Tuning a nanobody against a winged helix-turn-helix protein

The starting design is a 124-residue nanobody that sits against the strands of a winged helix-turn-helix domain-containing protein from Gammaproteobacteria. Every structure and binding effect here is computed, not measured.

Target: MYSKMINKSMCVSFDLQTGIVEYKVSNGNLMCSRLGKKDKDVLNFLIRNVGRLISKEEILENVWSNRIVCDNTVAVSLSNIRKFLKKADEDCSCLTNVSGSGYIFNPAKSGFRLEKEKHVDDIYV

Starting nanobody: QVQLVESGGGLVQAGGSLRLSCAASRYTLSRAPSAWFRRAPGKEREFVAAIFAFSDITYYADSVKGRFTISRDHAKNTVSLQMNSLRPEDTAVYYCAILALGDDYDDNEPYRYWGQGTRVTVSA

Structure prediction before any mutation:
Amino acid sequence: MYSKMINKSMCVSFDLQTGIVEYKVSNGNLMCSRLGKKDKDVLNFLIRNVGRLISKEEILENVWSNRIVCDNTVAVSLSNIRKFLKKADEDCSCLTNVSGSGYIFNPAKSGFRLEKEKHVDDIYV
Amino acid sequence: QVQLVESGGGLVQAGGSLRLSCAASRYTLSRAPSAWFRRAPGKEREFVAAIFAFSDITYYADSVKGRFTISRDHAKNTVSLQMNSLRPEDTAVYYCAILALGDDYDDNEPYRYWGQGTRVTVSA
Repeated sequence: MYSKMINKSMCVSFDLQTGIVEYKVSNGNLMCSRLGKKDKDVLNFLIRNVGRLISKEEILENVWSNRIVCDNTVAVSLSNIRKFLKKADEDCSCLTNVSGSGYIFNPAKSGFRLEKEKHVDDIYV
Repeated sequence: QVQLVESGGGLVQAGGSLRLSCAASRYTLSRAPSAWFRRAPGKEREFVAAIFAFSDITYYADSVKGRFTISRDHAKNTVSLQMNSLRPEDTAVYYCAILALGDDYDDNEPYRYWGQGTRVTVSA
């Protein structure tokens, strides 16, 4: 399970457990923002499926379960996520919309690296 | 109350090195980004370096890139600034600070907690 998604050169990092995003802003200042709970869950679902074509329906089922939501719910969540991804890459190359089919997430295309959780022994000490 | 205490300042010749340390009490430094600022005589406080809370990404002012290194020690709950190749224009009081989180964040005052500073003097 991944705990962090980081772009060191552009100074953008996601805490995948809390949804906190740390990033540099235009005046050289730093900022922390927080993804909403559903947006965090969508991002983590995309990370678990790097490189796979994921349909809107798969996202709805895995994040919203059997709930009835607006038709644009996934698009709104992805837009919220893109806002922060664009801090590292204005073109947002890591998140591709495949028209009529779904989305593909490749964090490396925007310079992001994924970091895994620490070893179980480290957690217990 | 949260306290930040800087140490390690002093007088050094140009080209020399110093290591500043900032110890935090009643606040765990890994909760928020930490930064170093400085104020030279007659000037406004300016940003020097920052380190992110969970990623340890570092960010530096252009004037210190390649010469200064910010780091954090989680076990000691300290943040440090290694200053190499010092120049007279680095003379200042150096402050550590902790970024405001959530609703406390303000673009005009981004940092919530500040130390009282440690003086660095670099002689020609």

Numbering runs sequentially along each chain, not by an antibody scheme. The binder's CDR2 loop supplies most of the contact, laying Phe52, Phe54, Ile57 and Tyr59 across a surface around target Cys11 and Glu22. Pro33 in CDR1 and Leu99 in CDR3 rest on target Leu30 and Cys32. Each step makes swaps in the current lead, the best design so far.

Step 1 is Leu99Lys/Asp107Asn/Asn108Ser/Pro110Gly. Of the old residues, only Leu99 has steady partners, target Leu30 and Cys32. Does this variant retain, exceed or fall short of the starting design's binding?

Prediction: It exceeds it and becomes the current lead. Lys99 keeps both contacts, adds target Met31 and hydrogen-bonds to the Leu30 backbone, while Asn107 bonds to target Ser33. These bonds may help, though no single swap can take the credit.

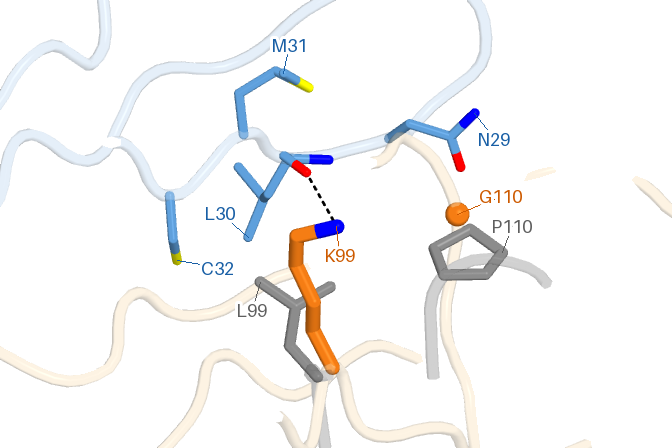
Leu99Lys/Pro110Gly beside target Asn29 through Cys32, with old side chains gray, new ones orange and target residues blue. The close-ups each come from a single predicted structure, whose polar contacts are dashed; only those that persist from model to model count as bonds in the text.

In step 2, binder Leu101 leans on target Cys32. How would binding shift with Leu101Phe?

Prediction: It would likely weaken sharply. No reliable bound arrangement emerges; perhaps the rigid ring cannot fit where leucine does.

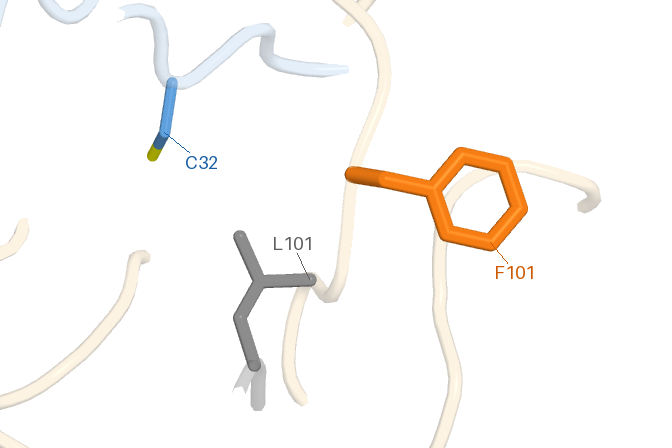
Leu101Phe laid onto the earlier pose, beside target Cys32.

In step 3, binder Asp56 forms a salt bridge with target Lys8, near the like charge of target Glu115, and Ser108 grazes target Leu30 and Met31. How does Asp56Glu/Ser108Met look for binding?

Prediction: Poor; binding deteriorates. Glu56 loses the salt bridge and Met108 gains no real packing, which may explain the decline.

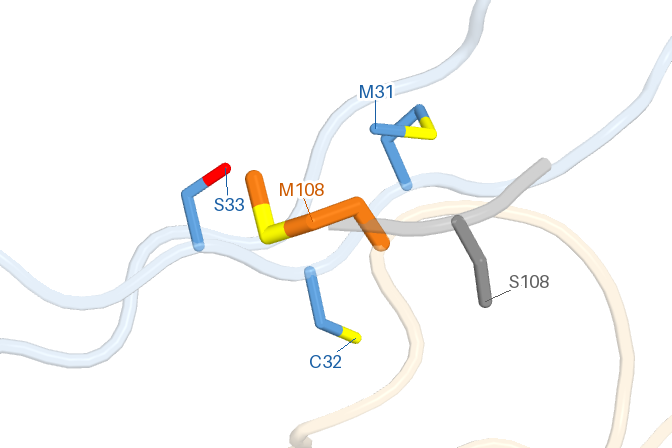
Ser108Met with target Met31, Cys32 and Ser33.

Step 4 is Ile57Glu/Lys99Glu/Asp106Ile/Tyr111Leu. Ile57 touches target Ile6, Lys8 and Cys11, Lys99 lies along target Leu30 through Cys32, Asp106 brushes that last residue, and Tyr111 bonds to the target's Gly28 backbone. In what direction, if any, would binding move?

Prediction: Steeply downward, with no dependable placement on the target. Putting carboxylates against two largely nonpolar patches is a plausible cause.

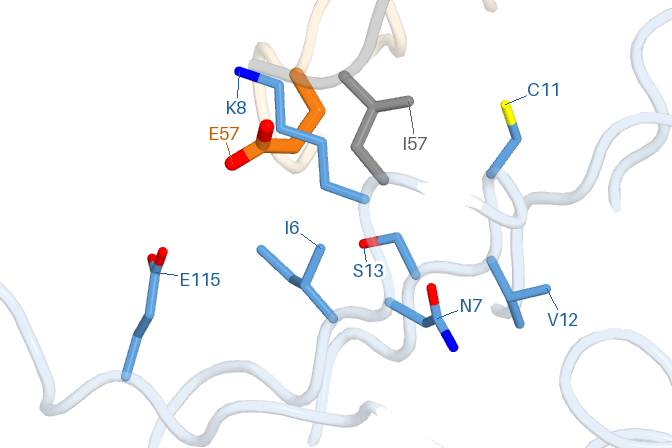
Ile57Glu among target residues including Ile6, Lys8 and Cys11.

Step 5 is Pro33Leu/Phe54Asp/Asp103Ser/Asp106Thr. Pro33 rests on target Leu30 and Cys32, Phe54 covers target Ile20 and Glu22, and the aspartates make little or no contact. After these swaps, how well does the nanobody bind?

Prediction: Probably far less well, and its position becomes uncertain. Asp54 could repel target Glu22, though the other swaps may share the blame.

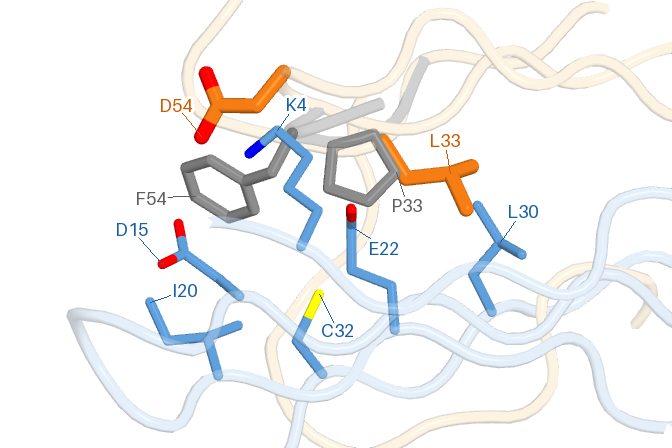
Pro33Leu/Phe54Asp laid onto the earlier pose, near target Ile20, Glu22, Leu30 and Cys32.

In step 6, binder Gly110 only skims target Asn29. What verdict describes the binding consequence of Gly110Asn?

Prediction: Decline. It is a large one, leaving no convincing complex. The loop may need glycine's flexibility or small size here.

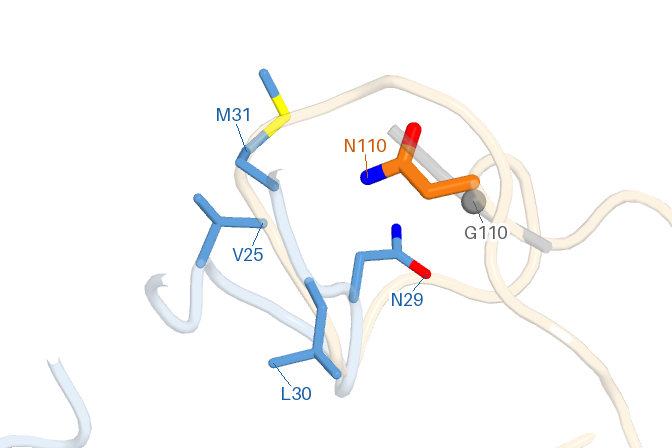
Gly110Asn laid onto the earlier pose, with target Val25, Asn29, Leu30 and Met31.

Step 7 is Tyr111Lys/Arg112Ser. Tyr111 hydrogen-bonds to the target's Gly28 backbone, while Arg112 has no steady partner. Does the variant match, beat or trail the current lead?

Prediction: It beats it, and both swaps carry forward. Neither new residue holds the target, but the nanobody shifts: Pro33 reaches target Glu22, Ala50 meets target Leu30 and Phe54 meets target Asp15, while Lys99 loses its hydrogen bond and its contact with target Cys32. The benefit seems indirect.

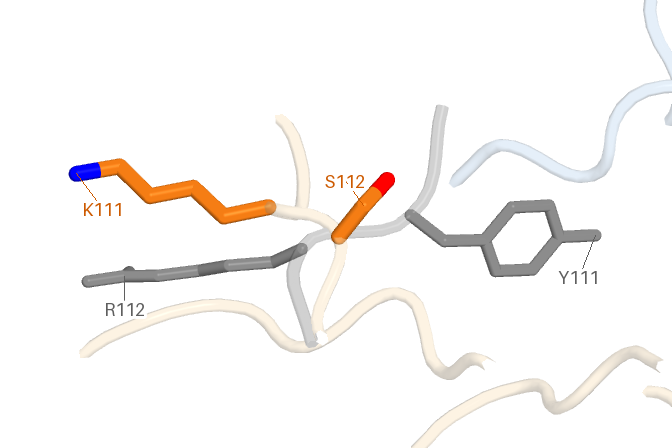
Tyr111Lys/Arg112Ser with the old binder laid onto the new pose and no target residue close enough to draw.

In step 8, binder Lys99 now rests only on target Leu30. How would binding respond to Lys99Phe?

Prediction: It would likely weaken. The ring finds no additional partner, and binder Asn107 loses a backbone hydrogen bond with target Arg34, suggesting a disturbance farther along CDR3.

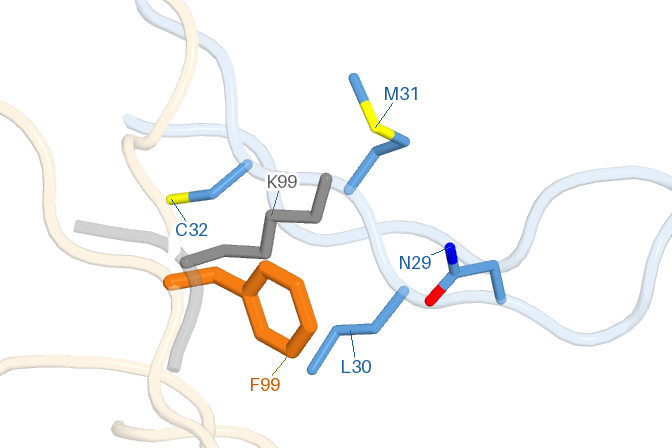
Lys99Phe beside target Asn29 through Cys32.

In step 9, binder Tyr59 lies against target Cys11, Lys24 and Gly28 and hydrogen-bonds to the backbone from Gly28 through Leu30. Asp103 grazes target Arg34. How does Tyr59Val/Asp103Tyr look?

Prediction: Very poor; binding deteriorates greatly. Val59 still touches target Cys11 and Lys24 but lacks the reach and hydroxyl for those bonds. That is the likelier cause, since Tyr103 remains peripheral.

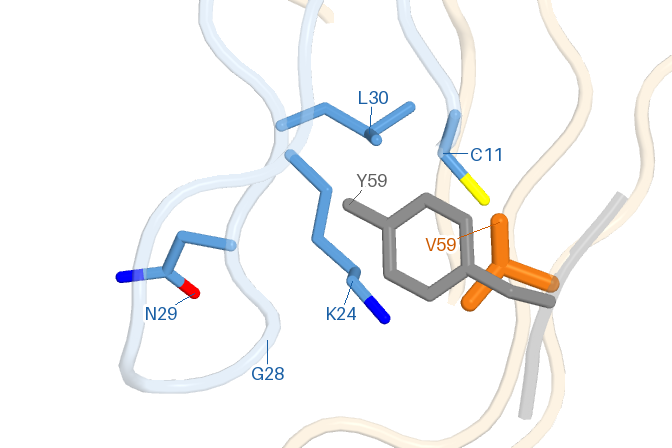
Tyr59Val with target Cys11, Lys24 and Gly28 through Leu30.

Step 10 returns to binder Lys99 and its contact with target Leu30. Which way, if any, would Lys99Trp move binding?

Prediction: Upward, giving a new current lead. Trp99 spans target Leu30 and Met31, although Ala50 loses its packing against the former. Since phenylalanine fared worse than lysine, the gain may come from the indole's broader surface rather than aromaticity alone.

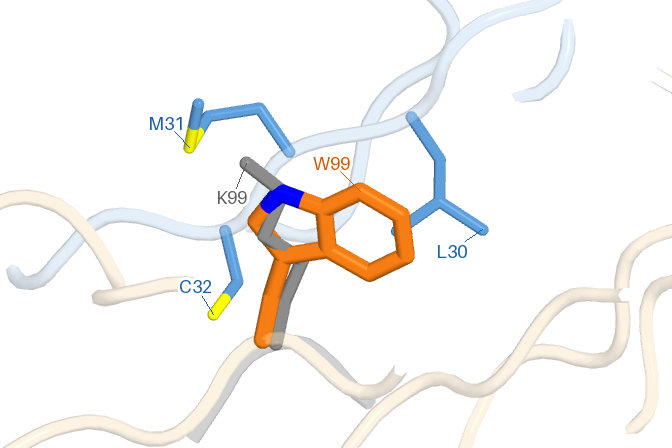
Lys99Trp beside target Leu30, Met31 and Cys32.

In step 11, binder Ser108 pairs backbone to backbone with target Arg34. After Ser108Tyr, how well does the nanobody bind?

Prediction: Probably about as well as before, so serine stays. Tyrosine keeps the bond and adds contact with the same arginine, suggesting that the backbone matters most here.

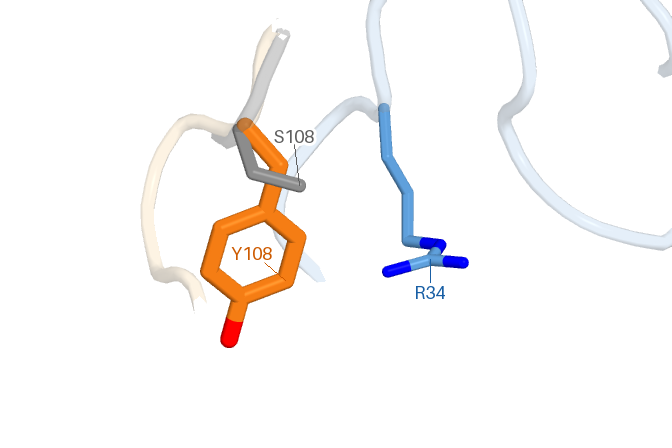
Ser108Tyr beside target Arg34.

Step 12 is Phe52His/Trp99Tyr/Leu101Tyr/Asp106Tyr. Phe52 touches target Cys11, Ser13, Glu22 and Tyr23, and Trp99 covers target Leu30 and Met31. Leu101 meets target Ile20 and Cys32 through Arg34, and Asp106 meets target Gly36. What happens to binding?

Prediction: Decline, by a wide margin. His52 and Tyr99 gain hydrogen bonds to the target backbone, but His52 loses target Ser13 and Tyr101 loses target Ser33. The new bonds may not repay the cost of burying more polar groups.

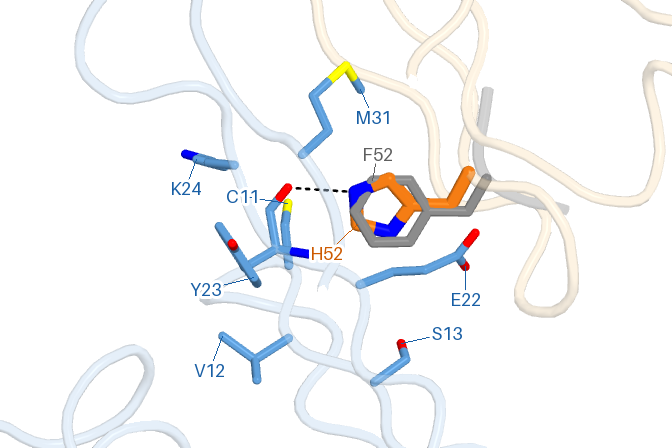
Phe52His among target residues including Cys11, Ser13, Glu22 and Tyr23.

Step 13 is Leu101His/Asn107Val. Leu101 nestles between target Ile20 and Cys32 through Arg34, while Asn107 bonds to the backbones of target Arg34 and Gly36. Does the variant retain, exceed or fall short of the current lead's binding?

Prediction: It falls far short. His101 loses target Ile20, and Val107 makes neither hydrogen bond. Either loss could loosen CDR3.

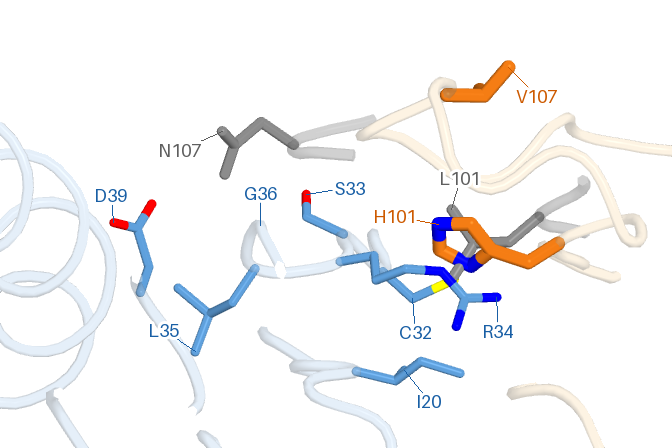
Leu101His/Asn107Val near target Ile20 and Cys32 through Gly36.

Step 14 is Ala50Thr/Phe52Arg/Trp99Phe/Asn107Trp. Ala50 brushes target Leu30, Phe52 fills the patch around target Cys11, Trp99 covers target Leu30 and Met31, and Asn107 bonds to target Arg34 and Gly36. How would binding shift?

Prediction: It would likely weaken greatly. Without a trustworthy complex the cause is unclear, but a buried charge at 52 and crowding at 107 are candidates.

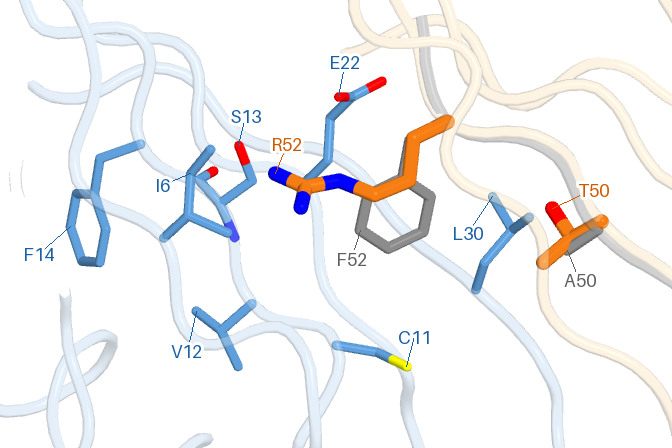
Ala50Thr/Phe52Arg laid onto the earlier pose, near target Cys11, Ser13, Glu22 and Leu30.

Step 15 is Tyr59Arg/Leu101Tyr/Tyr105Asn/Gly110Gln. Tyr59 bonds to target Gly28 and Asn29, Leu101 sits by target Ile20, Tyr105 skims target Arg34, and Gly110 now pairs with the target's Cys32 backbone. How does this look for binding?

Prediction: Very poor, with no credible docking arrangement. Replacing Gly110 was costly by itself in step 6 and may be again, though these swaps cannot be separated.

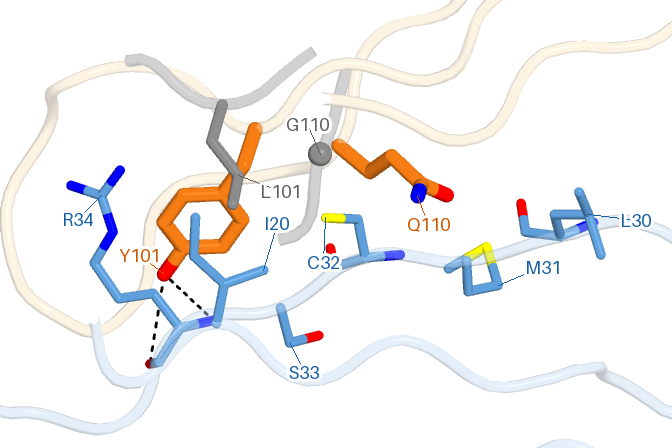
Leu101Tyr/Gly110Gln with target Ile20 and Leu30 through Arg34.

Step 16 is Ala35Gly/Ser55Asn/Ile57Leu/Tyr59Asn. Ala35 grazes target Leu30, Ser55 touches target Ile6, Ile57 meets target Lys8 and Cys11, and Tyr59 stretches from target Cys11 and Lys24 to Gly28 and Asn29. In what direction would binding move, if at all?

Prediction: Far downward. Asn55 gains a hydrogen bond to target Ser13, but Leu57 loses target Cys11, and Asn59 keeps only that cysteine. Thinner CDR2 packing and the lost tyrosine bonds probably outweigh the gain.

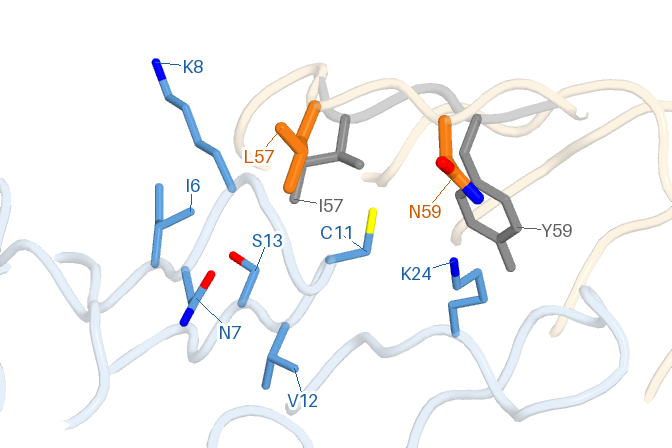
Ile57Leu/Tyr59Asn near target Ile6, Lys8, Cys11 and Lys24.

In step 17, binder Trp99 covers target Leu30 and Met31, while Glu109 lightly contacts target Tyr23 and Met31 through Ser33. After Trp99Lys/Glu109Asn, how well does the nanobody bind?

Prediction: Probably much less well. Asn109 bonds to target Ser33, but Lys99 reaches only target Leu30. Undoing step 10 likely accounts for some of the drop.

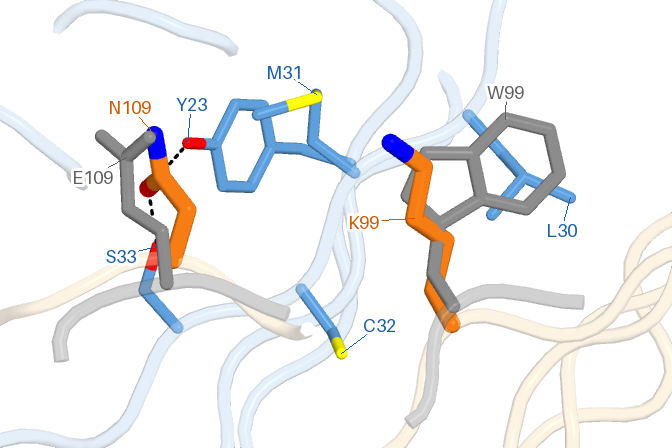
Trp99Lys/Glu109Asn with target Tyr23 and Leu30 through Ser33.

Step 18 is Trp99Lys/Asn107Asp. Trp99 rests on target Leu30 and Met31, and Asn107 bonds to target Arg34 and Gly36. Which word sums up the effect on binding?

Prediction: Decline. Lys99 touches target Leu30 through Cys32 this time, so reach alone seems insufficient. Asp107 keeps a bond to target Arg34 but loses Gly36, perhaps because its side chain cannot donate a hydrogen bond.

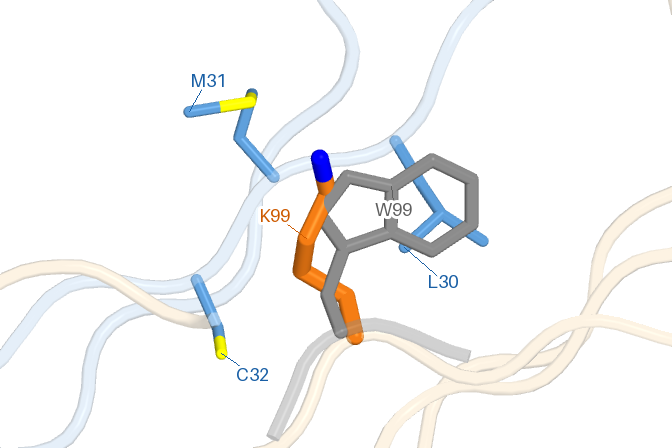
Trp99Lys beside target Leu30, Met31 and Cys32.

The best design is the one from step 10, predicted to bind far better than the start. It carries Leu99Trp/Asp107Asn/Asn108Ser/Pro110Gly/Tyr111Lys/Arg112Ser, and its modelled interface is confident.

Final nanobody: QVQLVESGGGLVQAGGSLRLSCAASRYTLSRAPSAWFRRAPGKEREFVAAIFAFSDITYYADSVKGRFTISRDHAKNTVSLQMNSLRPEDTAVYYCAIWALGDDYDNSEGKSYWGQGTRVTVSA

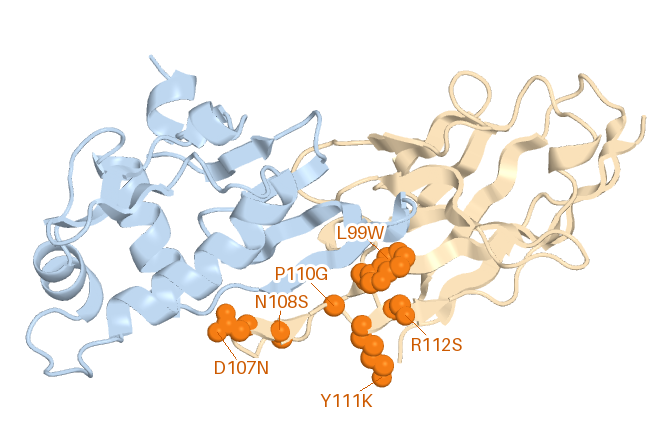
The final complex, with the target pale blue, the binder pale orange and side chains that differ from the start as orange spheres.

The predictions favor a binder that combines nonpolar packing with hydrogen bonds to this target's backbone. In CDR2, that means Phe52 and Phe54 around target Glu22, Ile57 against target Lys8 and Cys11, and Tyr59 reaching the backbone of target Gly28 and Asn29, though this evidence comes from grouped swaps. In CDR3, single swaps support tryptophan at 99 over target Leu30 and Met31, leucine at 101 by target Cys32, and glycine at 110. Asn107, Ser108 and Gly110 pair their backbones with target Arg34 and Cys32, and position 108 also accepts tyrosine.

The predictions disfavor phenylalanine at 99, rings at 101, larger residues at 110, replacements for Tyr59 or Asn107, and charged or more polar side chains at 52, 54 and 57. An extra hydrogen bond is not expected to rescue a design that gives up this close fit.